A helical minibinder against an AMIN-like domain

The surface covered by the binder is made mostly of loops: a long one that runs on from a short stretch of strand, and another from further along the chain. It mixes aromatic and aliphatic side chains with acidic groups and exposed backbone. The target is an AMIN-like domain-containing protein from Demequina sp. PMTSA13, and the binder, of 94 residues, meets it with its second and third helices.

Target sequence: MTMRVARHDCFDRWVMEFTGSGPAPGWSVTPYGASTFLVDPSGEPLSPPLEGTASLDVAFGAWYDGTPLDQSAYAGPLVLRPGDTTEILEVRLISGFEGISHAAIGLAEPRPYKVAWLTDPVRLVIDVSTA

Starting binder: SKKLKKIVKKLIKLVKGSKDLVKAMEMSYKALVRLVKEGADEDTIRQAIDYFKFYAGIKGVSDEDVKEVFKDYYDLYKDELGIDSEFFEKLFNN

All structures and binding outcomes here are computed, and none is measured. Each trial changes the binder and is compared with the parent sequence, the best design up to that point.

The first trial is Thr44Val/Gln47Met/Ser85Glu. Thr44 rests on target Thr36 and Leu38, while Gln47 lies against target Tyr32, Phe37 and Leu38 and hydrogen-bonds to the Leu38 backbone. Ser85 has no lasting contact. In this model, the changes appear to leave the binder worse at binding. No reliable pose emerges, so the cause cannot be traced.

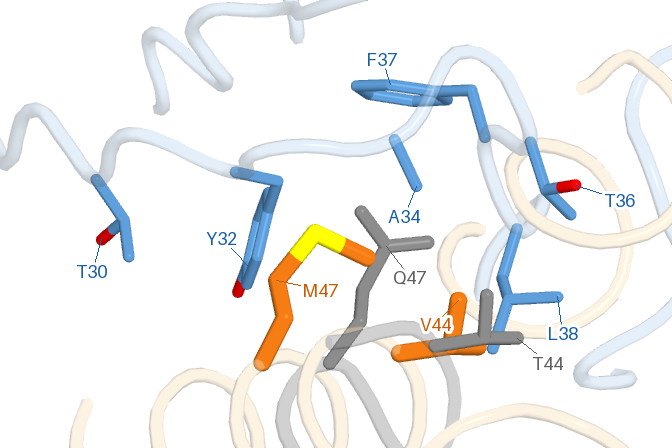
Gln47Met and Thr44Val, overlaid on the parent pose near target Tyr32, Thr36 and Leu38, with old side chains gray, new ones orange and target residues blue. In every panel, a dashed line is a polar contact in that particular model; the text follows the consensus of the predictions, so the two can differ.

Gln47Lys/Ile58Leu alters the same glutamine and an isoleucine that touches target Ile100. In silico, the pair should lower affinity. The complex is again uncertain, although a charge may be poorly suited to the largely nonpolar surroundings of position 47.

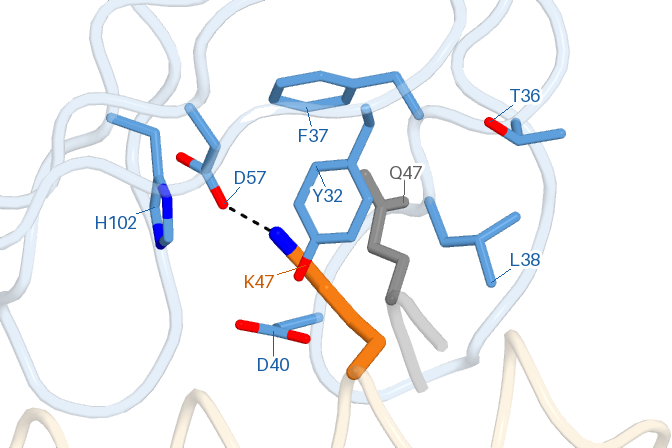
Gln47Lys near target Tyr32, Phe37 and Leu38.

In Leu21Met/Arg34Lys, the leucine contacts target Phe97, and the arginine bonds to the backbone of target Gly43 and pairs with Glu44. The variant is a weaker predicted binder than the parent sequence, with no dependable pose. Lysine may be unable to span both partners as arginine does, but either change could be responsible.

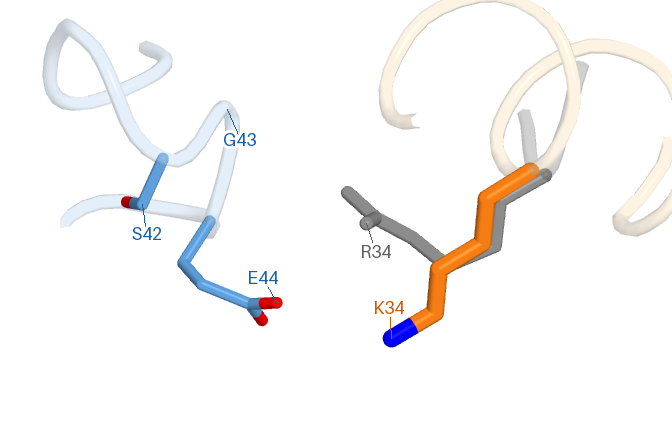
Arg34Lys, overlaid on the parent pose beside target Gly43 and Glu44.

Arg46Met/Phe54Gly replaces an arginine that bonds to the backbone of target Pro31 and leans on Tyr32, and a phenylalanine lying on target Ala59 and Ile100. Should these changes be made, recognition is expected to deteriorate. The placement is unresolved. Methionine cannot donate that bond, and glycine tends to destabilize helices, so both are plausible causes.

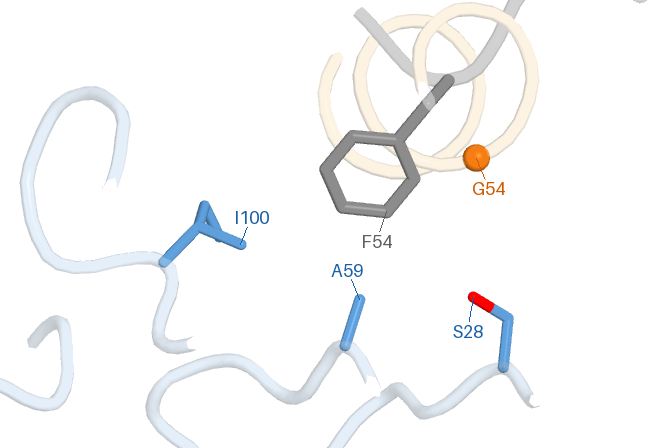
Phe54Gly, overlaid on the parent pose near target Ala59 and Ile100.

Asp20Tyr concerns an aspartate that touches target Phe97 and the like-charged Glu98. Predicted affinity goes down, and the model finds no convincing pose. The charge clash is removed, but the ring is perhaps too bulky for this site.

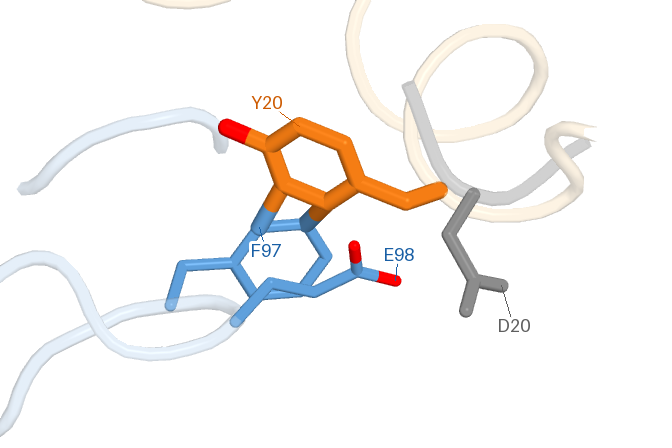
Asp20Tyr beside target Phe97 and Glu98.

Gln47Met/Tyr51Lys combines the glutamine on target Tyr32, Phe37 and Leu38 with a tyrosine that bonds to the target's Leu38 backbone and contacts Leu38, Asp40 and His102. In this model, the pair appears to improve binding. Met47 gives up its backbone bond but covers the same patch plus target Thr36. Lys51 retains its backbone bond and forms a salt bridge with target Asp40, probably a better match for that acid. Both changes enter the parent sequence.

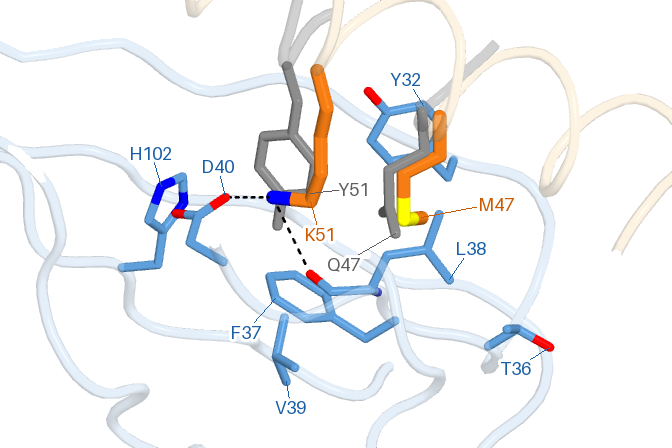
Tyr51Lys and Gln47Met with target Tyr32, Phe37, Leu38 and Asp40.

Met27Trp enlarges a residue that now touches target Ser42. In silico, it should lower affinity. Tryptophan reaches target Pro41 as well, so lost contact does not explain the result. The rigid ring may fit this loop less easily than methionine.

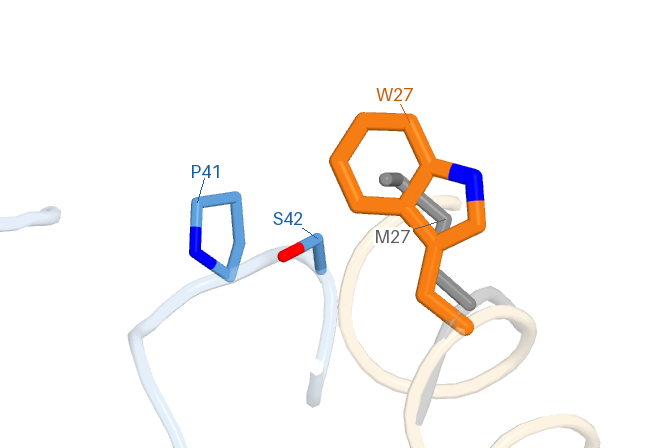
Met27Trp against target Pro41 and Ser42.

Ala24Arg/Leu35Ala changes an alanine against target Phe97 and a leucine against target Leu38. The variant is predicted to be a much weaker binder than the parent sequence and cannot be placed reliably. Arginine probably crowds a space that fits a methyl group, though the shortened leucine may contribute.

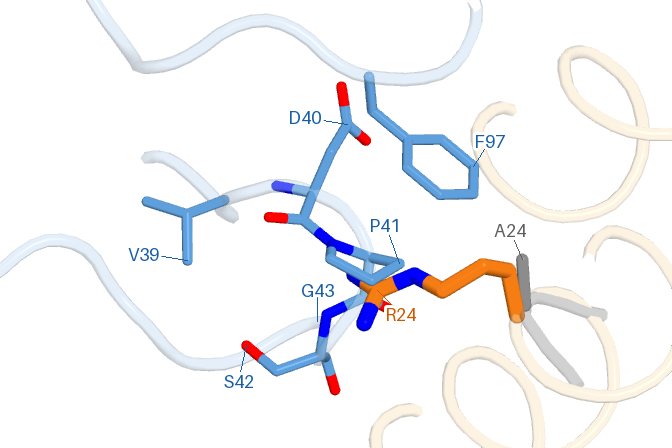
Ala24Arg, overlaid on the parent pose near target Pro41 and Phe97.

Asp20Asn returns to the aspartate beside target Glu98. Should this change be made, the model expects recognition to improve. Asn20 hydrogen-bonds to Glu98, and binder Met27 regains contact with target Pro41. Unlike tyrosine, the amide removes the charge without adding bulk, apparently turning repulsion into attraction. It is carried forward.

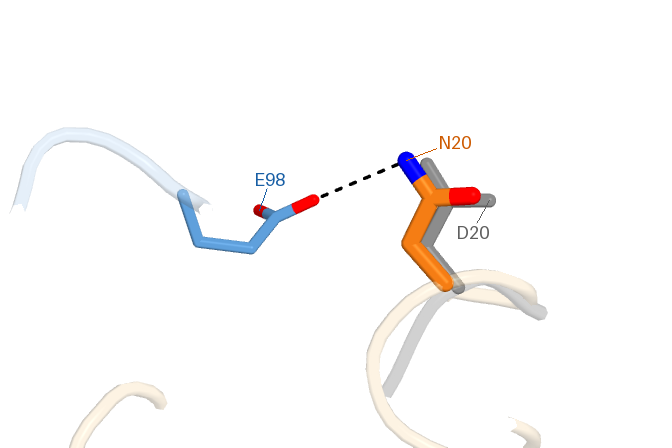
Asp20Asn beside target Glu98.

Ala24Ser/Lys51Tyr/Phe54Tyr affects the alanine on target Phe97, the lysine paired with target Asp40 and the phenylalanine on target Ile100. Predicted affinity falls steeply, and no trustworthy pose remains. Loss of the salt bridge is a likely factor, but the added hydroxyls at 24 and 54 could also matter.

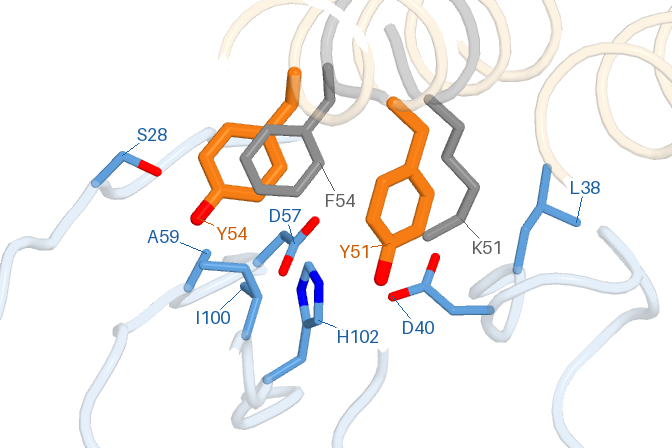
Lys51Tyr and Phe54Tyr, overlaid on the parent pose near target Asp40 and Ile100.

Arg46Ser/Tyr55Asn replaces the arginine at target Pro31 and Tyr32, and a tyrosine that hydrogen-bonds to target Asp40 and lies against Phe97. In this model, the changes appear to leave binding far worse. Ser46 makes no lasting contact, and Asn55 only grazes Asp40. Both seem too short to reach their former partners properly.

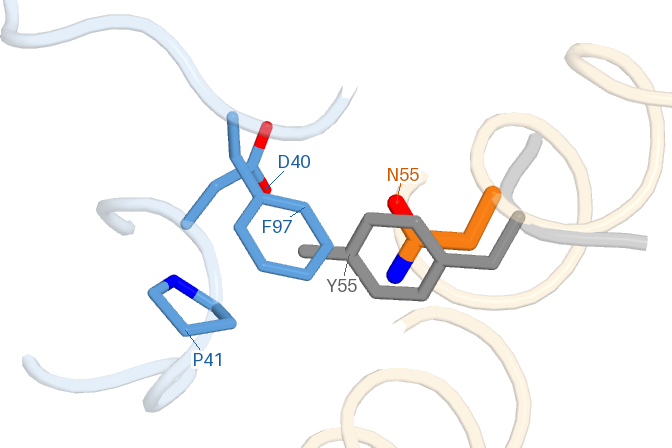
Tyr55Asn near target Asp40 and Phe97.

In Leu35Val/Thr44Val/Lys71Glu, the leucine touches target Leu38, the threonine touches target Thr36, and the lysine has no steady partner. In silico, the set should raise affinity. Val35 withdraws from the target, Val44 stays on Thr36, and Glu71 remains out of contact. Elsewhere, binder Asp43 gains contact with target Tyr32, and binder Lys51 with target Val39. Slightly closer seating may explain the gain, but no change can be credited alone. All three join the parent sequence.

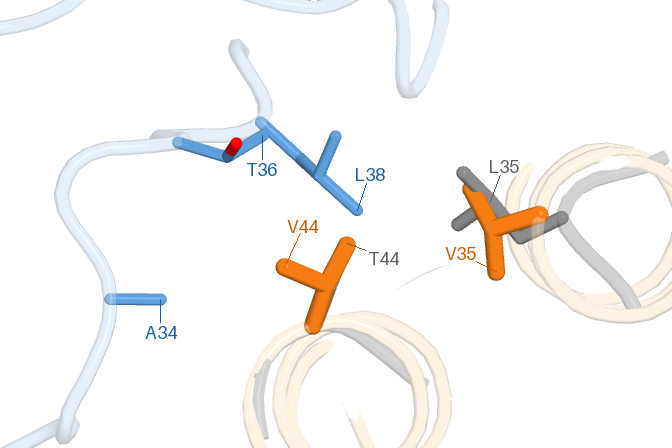
Thr44Val and Leu35Val near target Thr36 and Leu38.

Ala48Tyr/Ile58Leu alters an alanine that just brushes target Leu38 and the isoleucine on target Ile100. The variant is a far weaker predicted binder than the parent sequence. Leu58 still meets Ile100, but the pose shifts, placing Tyr48 at target Thr30 and Pro31 and breaking the bond from binder Asn20 to target Glu98. The large ring probably displaces the helix.

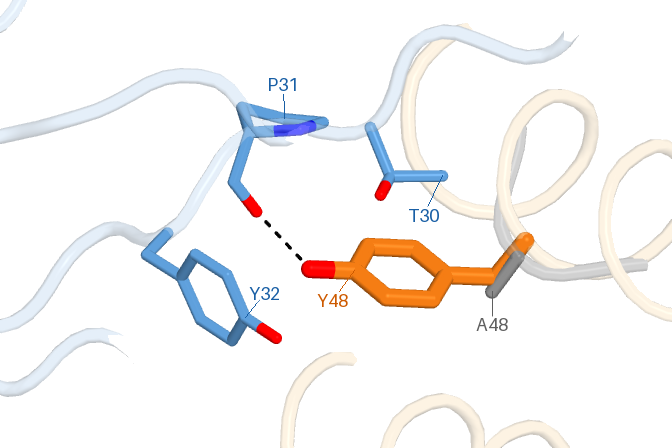
Ala48Tyr near target Thr30, Pro31 and Tyr32, with the parent binder overlaid on the new pose.

Ser18His changes a loop residue with no regular target contact. Should it be made, recognition is predicted to continue essentially unaltered. Histidine finds no steady partner either, and the parent sequence keeps serine.

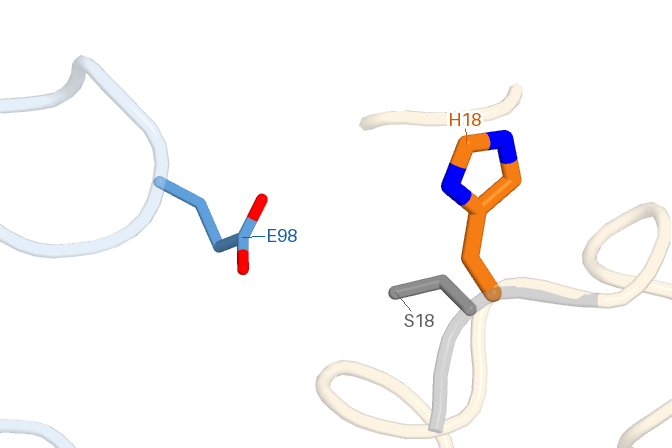
Ser18His and target Glu98.

Lys51Tyr, on its own, replaces the lysine that bonds to the target's Leu38 backbone, touches Leu38 and Val39, and pairs with Asp40. Predicted affinity drops sharply. Tyrosine preserves the backbone bond and contacts target Leu38, Asp40 and His102, but forms no salt bridge. This isolated change suggests that positive charge is worth more here than aromatic packing.

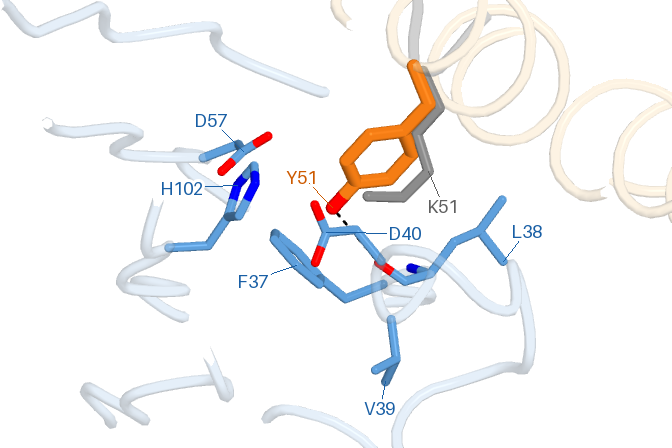
Lys51Tyr with target Leu38, Asp40 and His102.

Ala24Val enlarges the alanine on target Phe97. In this model, it appears to leave the binder worse at binding. Valine also touches target Pro41, while binder Lys51 slips away from target Val39. A branched side chain may be too wide here, and it is less comfortable in a helix.

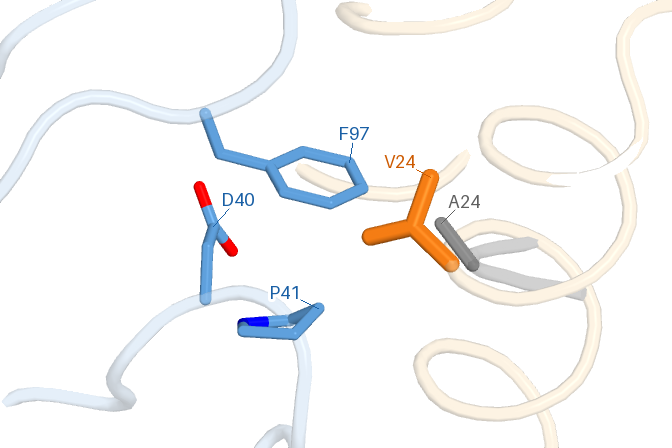
Ala24Val against target Pro41 and Phe97.

Met47Gln/Lys51Met exchanges the methionine on target Tyr32, Thr36, Phe37 and Leu38, and the lysine paired with target Asp40. In silico, the changes should greatly lower affinity. Gln47 bonds to the target backbone at Thr36 and Leu38 but leaves Phe37. Met51 lies along target Asp40, Pro41 and Gly43 with neither salt bridge nor backbone bond. The result again fits a need for charge at 51, though the effects are not separated.

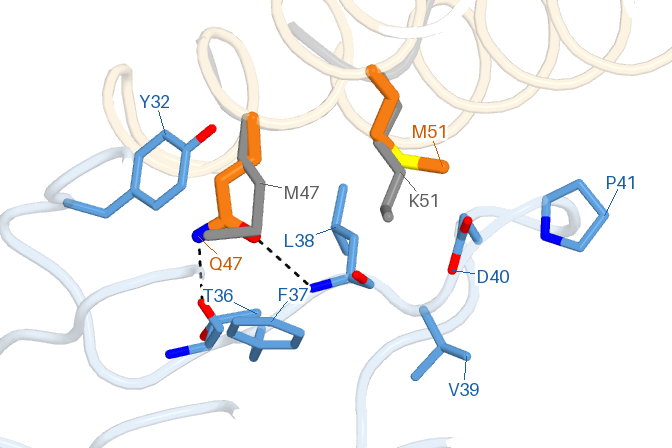
Met47Gln and Lys51Met with target Tyr32, Phe37, Leu38 and Asp40.

Ala31Arg/Tyr55Leu involves an alanine against target Gly43 and the tyrosine on target Asp40 and Phe97. The variant is expected to bind much more weakly than the parent sequence. It adopts a different pose, with Arg31 bonded to target Tyr32 and Leu55 scarcely reaching target Ile100. Crowding at 31, loss of the tyrosine's bond, or both may unseat it.

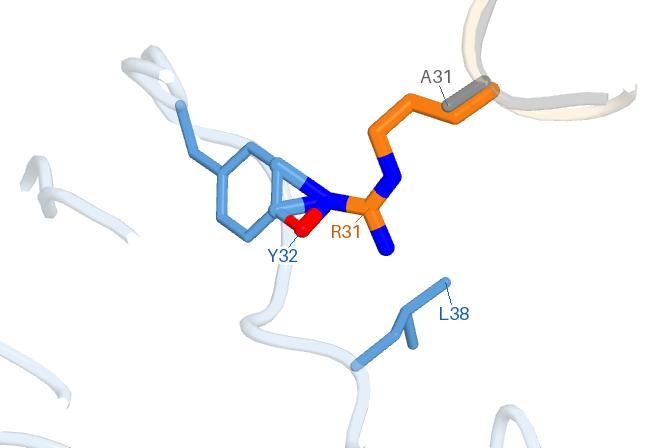
Ala31Arg near target Tyr32 and Leu38, with the parent binder overlaid on the new pose.

Phe54Thr/Gly82Lys changes a phenylalanine on target Ala59 and Ile100, and a loop glycine with no steady contact. Should these changes be made, recognition is predicted to improve. Thr54 only skims Ile100, and Lys82 finds no partner, so the contacts do not explain the gain. The ring at 54 appears dispensable, and both changes are retained.

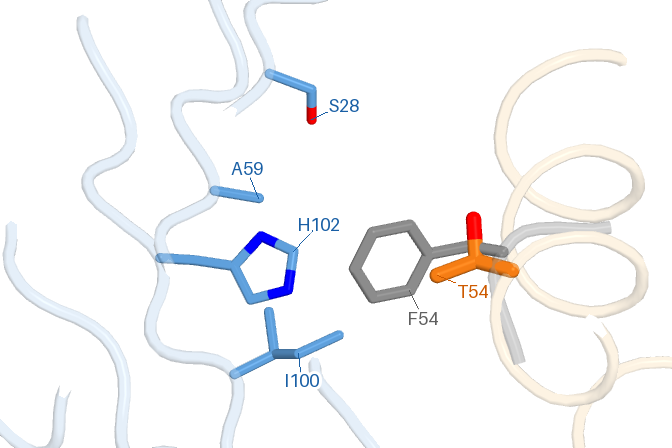
Phe54Thr near target Ala59 and Ile100.

This variant is the best overall. It carries Asp20Asn/Leu35Val/Thr44Val/Gln47Met/Tyr51Lys/Phe54Thr/Lys71Glu/Gly82Lys, has a confidently modelled interface, and is predicted to bind far better than the starting design.

Final binder: SKKLKKIVKKLIKLVKGSKNLVKAMEMSYKALVRVVKEGADEDVIRMAIDKFKTYAGIKGVSDEDVKEVFEDYYDLYKDELKIDSEFFEKLFNN

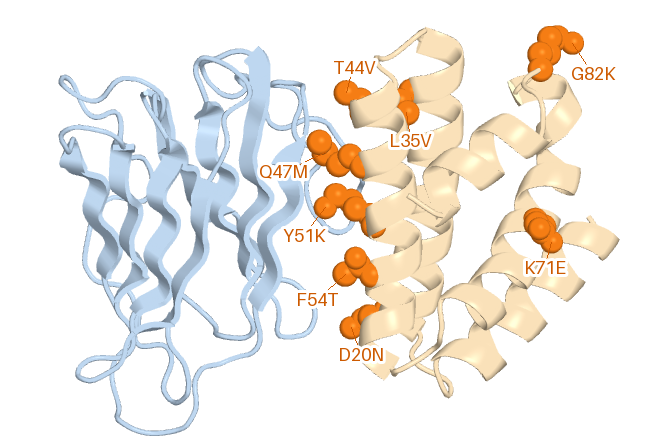
The final complex, with the target pale blue, the binder pale orange and side chains that differ from the start as orange spheres.

The predictions favor a binder that answers the target's acids with bonding partners: lysine at 51 for Asp40, and a compact, neutral amide at 20 for Glu98. These have the clearest support from single changes. Tyr55 at target Asp40 and Phe97, Arg34 at target Gly43 and Glu44, and Arg46 at target Pro31 and Tyr32 also appear worth keeping, although each is replaced only alongside other changes. Binder Asp43 and Asp50, which bond to target Gly33 and Tyr32 respectively, remain untested.

For the nonpolar contacts, the model favors methionine at 47 over target Tyr32, Phe37 and Leu38 when lysine occupies 51, with Val44, Met27 and Ile58 around the margins. Position 24 is best left as alanine, as are 31 and 48 on less direct evidence. The predictions argue against bulk at these close approaches, large rings at 20 and 27, a negative charge beside target Glu98, and a neutral side chain at 51.